Q: The target is Arabidopsis thaliana Protein DOWNSTREAM OF FLC: VGTPFHIEGSVYCDTCRFGFETIATQYIRGARVRIVCKDRVTLKSELVGVAVTGPDGKYKVAVRGDRQDQQCLAELVHSPLSRCQEADPGRSTATVILTRSNGAASTRHYANAMGFFRDEPLRGCAALRKRYLADGDNRAI

The starting minibinder is: DSFKSIEELKDFIAEYYPEVFEFPETEAMLLYNEIINIKMSFKAAKEDIELYIEFQKQIEEEEKQ

Here is the predicted structure of the unmutated complex.
């Protein structure tokens, strides 16, 4: 009864430890992600999917069943990059909405990118940080 | 003095910085720019591309070790 939901997302290494994706970001092949859904009434959690990112740092996972009564999250599990294994607490989970709505006919659902911090910033990160501070967030000048 | 599409940015890169397309991260970087920063000035693009190349060379050097 009903097509499965297809969740897509990405996992990155925050090579400058900025807390968000930049041109310095390295996408992680082989990172492990899980999808956990929590019943809104009983508060019980269920593991509903697991995924490993492909060569482009993206994962895809199919989750069966209508879950409109559940809150679902994608969560970081593991990074295979030895220098990039510290989950960014601000980017370590991503909300996924696994329900069908009138306007959203797609079975594909995109989760926000999740990230690990590199242990030491790459050379050049200080210069990149200064450019963001000098320009603020405005890149179209 | 800004790009109007991702294809125009790709054309700029292909003309002036063709080595960018040899890095495995480039497709993701371009997708990120299309989604997050759909307008990029020519000045900012030059600076960002040169930093991007420097970051990619560091990553390649570390992965060889």
């Amino acid at each position: 009864v009903g097509t499965p939901f297809h969740i897509e997302g990405s996992v990155y290494c925050d090579t400058c430890r900025f807390g968000f994706e930049t041109i310095a970001t390295q996408y992680i092949r082989g990172a492990r992600v899980r999808i956990v859904c929590k019943d809104r009434v009983t508060l019980k959690s269920e593991l509903v999917g697991v995924a490993v990112t492909g060569p482009d740092g993206k994962y895809k996972v199919a989750v069966r069943g209508d879950r409109q009564d559940q809150q679902c999250l994608a969560e970081l599990v593991h990074s295979p990059l030895s220098r990039c294994q510290e989950a960014d607490p601000g980017r370590s989970t991503a909300t996924v909405i696994l329900t069908r709505s009138n306007g959203a006919a797609s079975t594909r659902h995109y989760a926000n990118a999740m990230g690990f911090f590199r242990d030491e910033p790459l050379r050049g990160c200080a210069a990149l940080r200064k450019r963001y501070l000098a320009d603020g967030d405005n890149r179209a000048i | 003095d800004s790009f109007k599409s991702i294809e125009e940015l790709k054309d700029f890169i292909a003309e002036y910085y063709p080595e960018v397309f040899e890095f495995p991260e480039t497709e993701a970087m371009l997708l990120y720019n299309e989604i997050i920063n759909i307008k990029m000035s020519f000045k900012a693009a030059k600076e960002d591309i040169e930093l991007y190349i420097e970051f990619q060379k560091q990553i390649e050097e570390e992965e060889k070790q």

A: All structures and outcomes here are computed predictions, untested by experiment.

Q: Binder L51 rests against target L128, and binder E54 forms a salt bridge with target R123. What does L51->I/E54->D do?

A: It is predicted to weaken binding. No reliable pose emerges, but the shorter aspartate may struggle to reach the arginine.

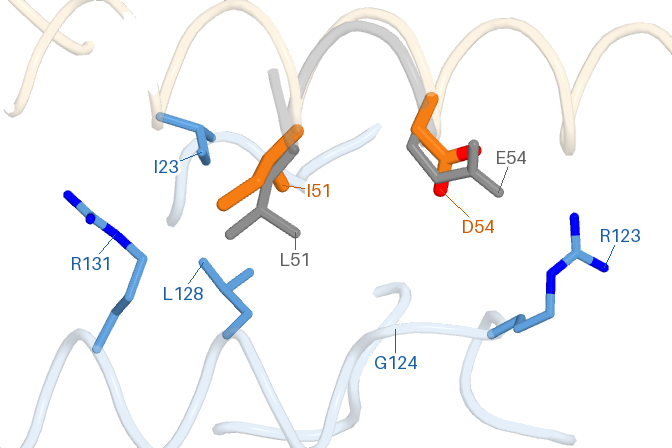
L51->I/E54->D, with old side chains gray, new ones orange, and target residues, including R123 and L128, blue. Throughout, dashed lines are the polar contacts of just the one model drawn; a bond that most other predictions lack is treated as absent in the text.

Q: And Y32->H/D48->W/F55->N? Y32 touches target E21 and T22, D48 pairs with target R131 and R139, and F55 nestles among target C16, A24, L122, G124, C125 and L128.

A: This variant is predicted to bind worse. Its placement is uncertain; losing either charge pairing or nonpolar packing could be responsible.

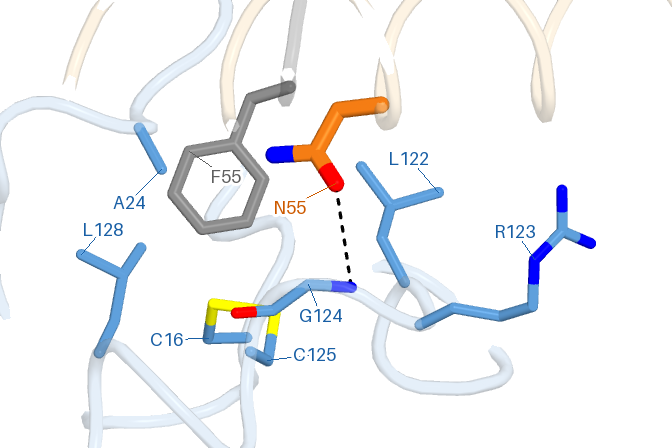
F55->N with target C16, A24, L122 and L128.

Q: What about F12->Y/A44->K/Y52->F? F12 has no lasting target contact, A44 grazes target R131 and R139, and Y52 touches target I23.

A: Predicted binding is essentially unchanged, so the start remains the incumbent. K44 pairs with target D137 but sits near both arginines, so attraction and repulsion may cancel. F52 keeps the I23 contact.

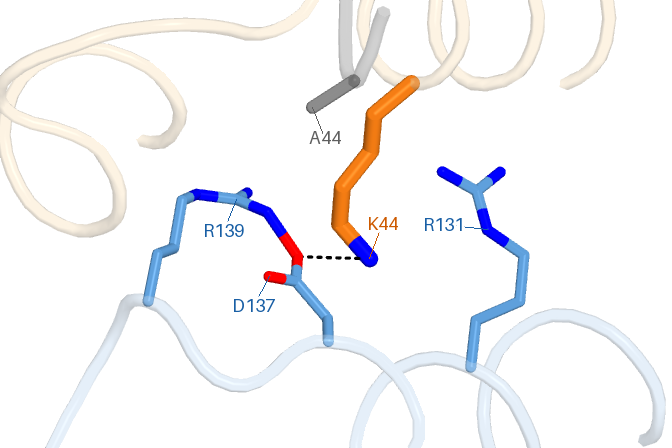
A44->K with target R131, D137 and R139.

Q: How does A28->I/D48->E/L51->E fare? A28 touches target Y27, D48 meets target I23, R131 and R139, and L51 touches target L128.

A: It is predicted to bind far better and becomes the incumbent. Both glutamates pair with target R131. The pose shifts, and binder T26 and E27 take over target Y27 while I28 makes no stable contact. Either the pairing or the repositioning may help; no mutation is isolated.

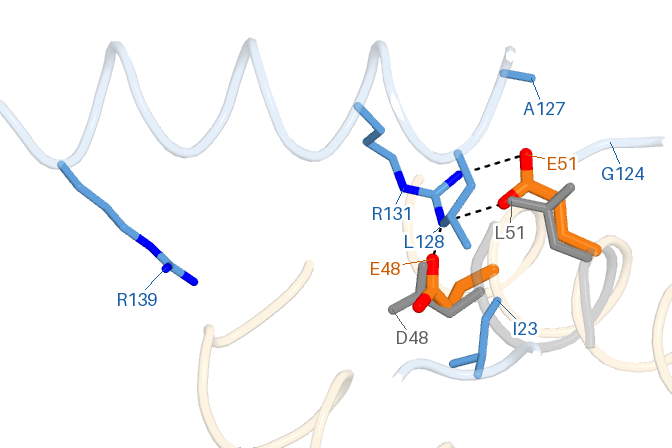
D48->E/L51->E with target I23, L128, R131 and R139.

Q: T26 now leans on target Y27, and F55 fills the target patch around A24 and L122. What of T26->P/F55->D?

A: The predicted effect is strongly negative, with no dependable pose. A carboxylate probably suits that nonpolar patch poorly, and proline may disturb the binder's third helix.

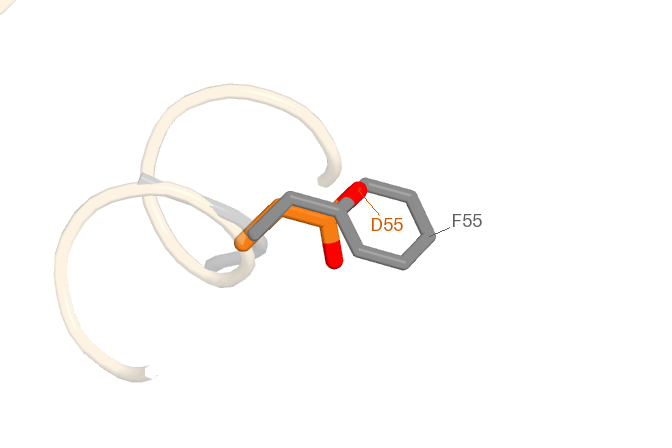
F55->D, with the old binder overlaid on the new pose and no target residue near enough to draw.

Q: And T26->Y/E27->F/I59->N? T26 and E27 touch target Y27, E27 also hydrogen-bonding to its backbone, while I59 contacts target Q26 and L122.

A: This is predicted to weaken binding. Both new rings reach target Y27, but that backbone bond disappears, and N59 loses target L122. New hydrogen bonds to target E21 and A24 apparently fail to compensate.

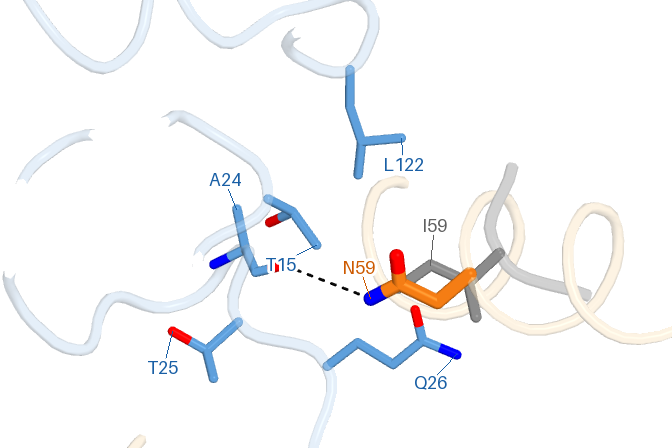
I59->N with target A24, Q26 and L122.

Q: What happens with T26->E/E62->W? T26 touches target Y27, and E62 bridges target R83 and R118.

A: The variant is predicted to bind far worse. It cannot be placed reliably, though removing the charge facing two arginines is a plausible cause.

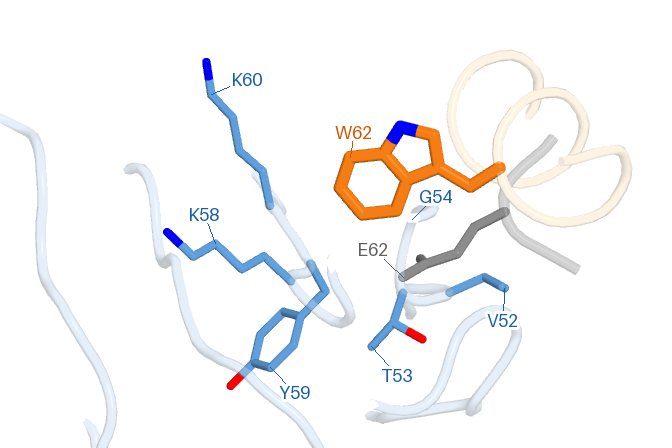
E62->W, with the old binder overlaid on the new pose, near target K58, Y59 and K60.

Q: Consider I38->S/Y52->F. I38 brushes target R139, and Y52 lies against target I23.

A: The predicted effect is strongly positive, making this the incumbent. S38 has no persistent contact, and F52 still meets I23. Binder T26, F55 and Q56 gain contacts with target D56, C16 and the I23 backbone, respectively. Subtle reseating may explain it, but Y52->F also appears in the earlier neutral variant, so credit is unclear.

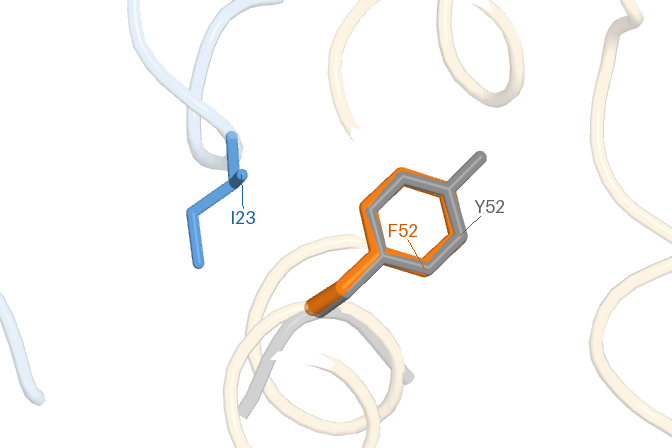
Y52->F with target I23.

Q: What about E27->Q/I59->L? E27 holds target Y27, and I59 sits against target Q26 and L122.

A: It is predicted to bind worse. Q27 hydrogen-bonds to the target backbone but stops packing against Y27. L59 keeps both partners, yet binder F55 loses target C16 and binder Q56 loses its bonds to the target backbone, suggesting a looser fit.

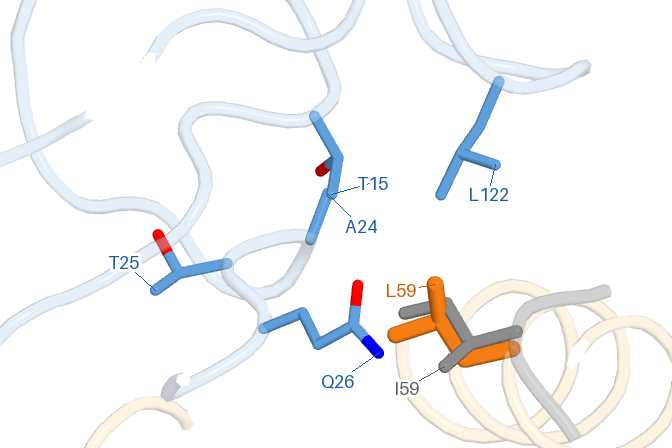
I59->L with target Q26 and L122.

Q: And E27->V/I59->A, starting from those same contacts?

A: The predicted effect is negative. V27 touches target Y27 without the backbone bond, and A59 keeps target Q26 but seems too short for L122. Either loss could matter.

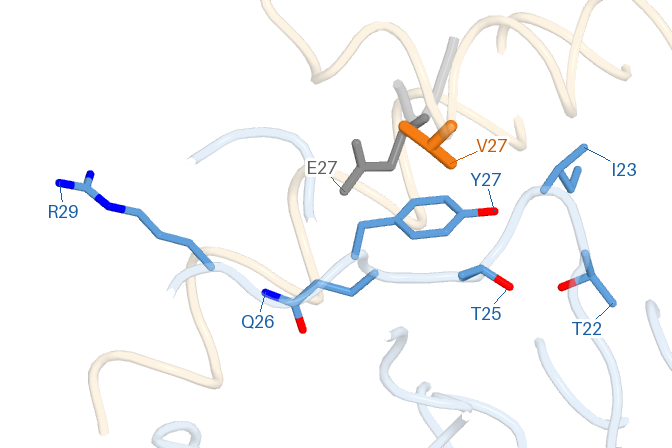
E27->V with target T25, Q26 and Y27.

Q: How about E27->V/Q58->W? Besides E27's hold on target Y27, this involves Q58, which touches target L122 and R123 and hydrogen-bonds to the latter's backbone.

A: It is predicted to weaken binding greatly, and no trustworthy pose results. Tryptophan may crowd that loop and sacrifice the bond, though its effect is not isolated.

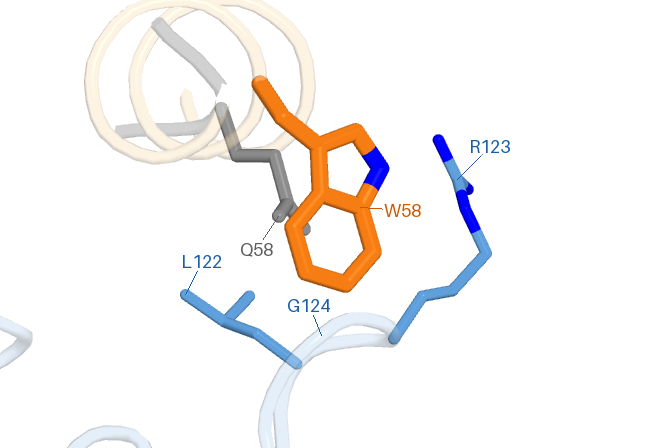
Q58->W with target L122, R123 and G124.

Q: L31 skims target I23, and E63 hydrogen-bonds to target Q26. What does L31->Y/E63->N do?

A: This variant is predicted to bind far worse. Y31 reaches target I141, N63 scarcely meets Q26, and the pose shifts. That movement may be the cost, since binder T26 loses its packing and E27 its bond to the target backbone.

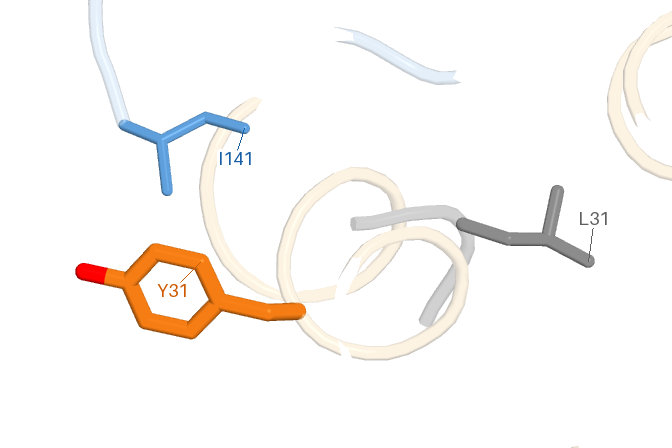
L31->Y, with the old binder overlaid on the new pose, beside target I141.

Q: And E27->Y/F55->V? E27 holds target Y27, while F55 spans target C16, I23, A24, L122, G124, C125 and L128.

A: The predicted effect is strongly negative. The new tyrosine preserves the backbone bond, but V55 reaches only target A24 and G124. An underfilled patch is the likelier cause.

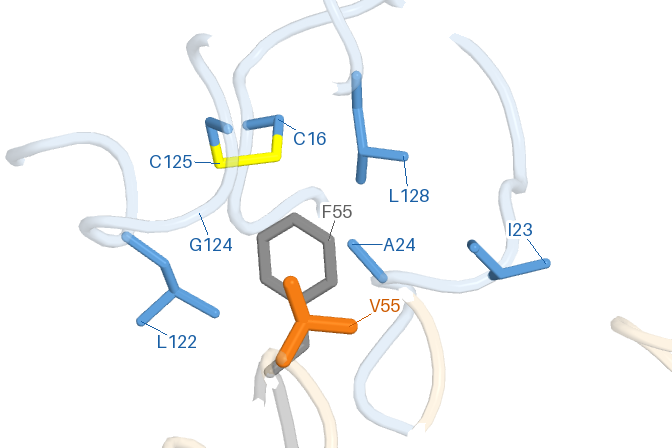
F55->V with target C16, A24, L122 and G124.

Q: What of T26->N/F55->I, with T26 touching target Y27 and D56, and F55 in that same patch?

A: It is predicted to bind much worse. N26 keeps both partners and adds a bond to the backbone of target D56, whereas I55 misses target C16, I23 and C125. Being nonpolar seems insufficient without the ring's reach.

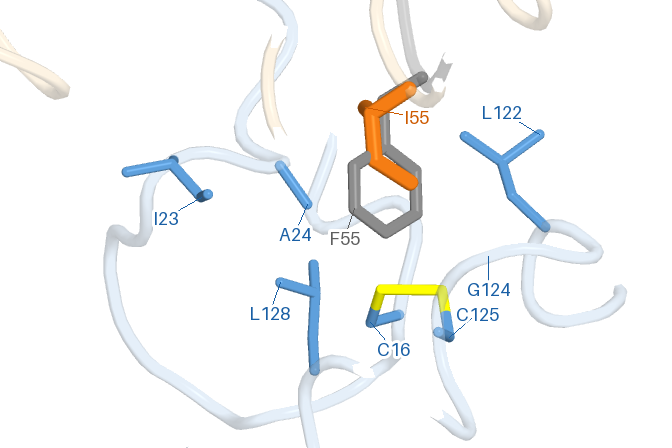
F55->I with target C16, I23, C125 and L128.

Q: And T26->N/E51->L? T26 has those same contacts, and E51 pairs with target R131.

A: This is predicted to strengthen binding and becomes the incumbent. N26 again bonds to the backbone of target D56, and the restored L51 trades the salt bridge for packing against target L128. Either could help. The result also points to F55->I as the previous variant's problem.

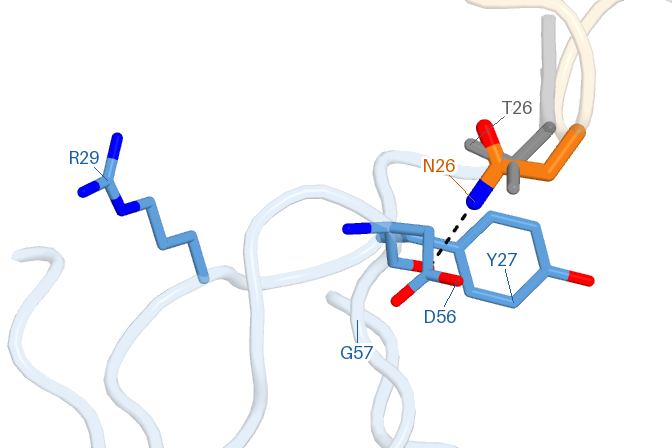
T26->N with target Y27 and D56.

Q: What does K46->A/E48->L do? K46 has no regular target contact; E48 touches target I23 and pairs with target R131.

A: Predicted binding is about the same, and the incumbent stays. L48 lies against both target residues, so packing may substitute for the salt bridge.

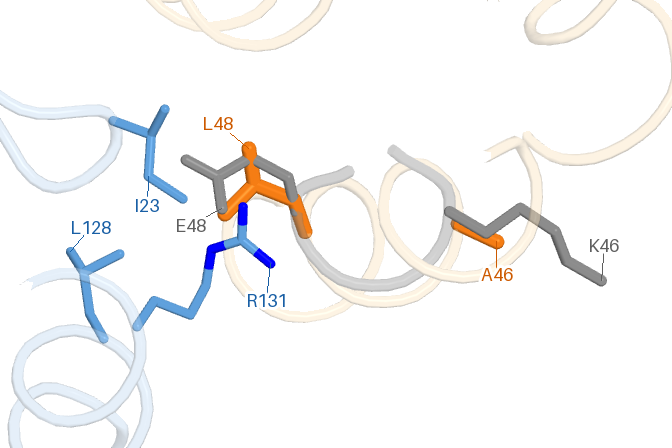
K46->A/E48->L with target I23, L128 and R131.

Q: Which design is best overall?

A: The one carrying T26->N/A28->I/I38->S/D48->E/Y52->F, predicted to bind far better than the start, with a confidently modelled interface: DSFKSIEELKDFIAEYYPEVFEFPENEIMLLYNEIINSKMSFKAAKEEIELFIEFQKQIEEEEKQ

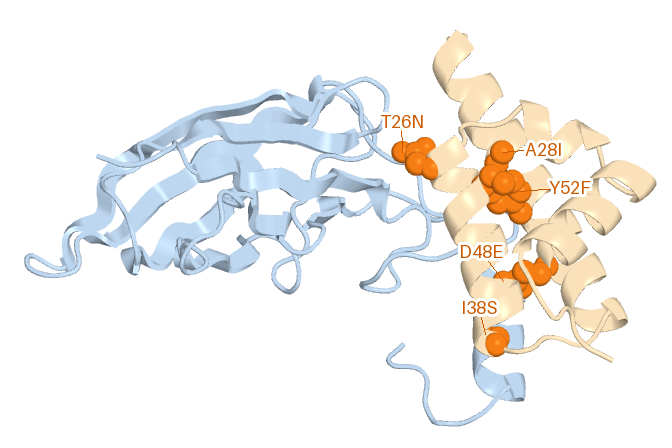
The final complex, with the target pale blue, the binder pale orange, and side chains differing from the start as orange spheres.

Q: What does this target want from a binder?

A: The predictions most clearly favor phenylalanine at binder position 55, covering the target patch that includes C16, A24, L122 and L128. Around it on the fourth helix, they favor nonpolar L51, F52 and I59, Q58 bonding to the backbone of target R123, and glutamates at 54 and 62 facing target arginines. Position 48 accepts glutamate or leucine. Binder N26 and E27 supply hydrogen bonds to the target backbone at D56 and Y27, and binder E63 bonds to target Q26.

They disfavor smaller or polar residues at 55, tryptophan at 58 or 62, and replacing I59. These mutations all come in combinations, so each preference remains an inference.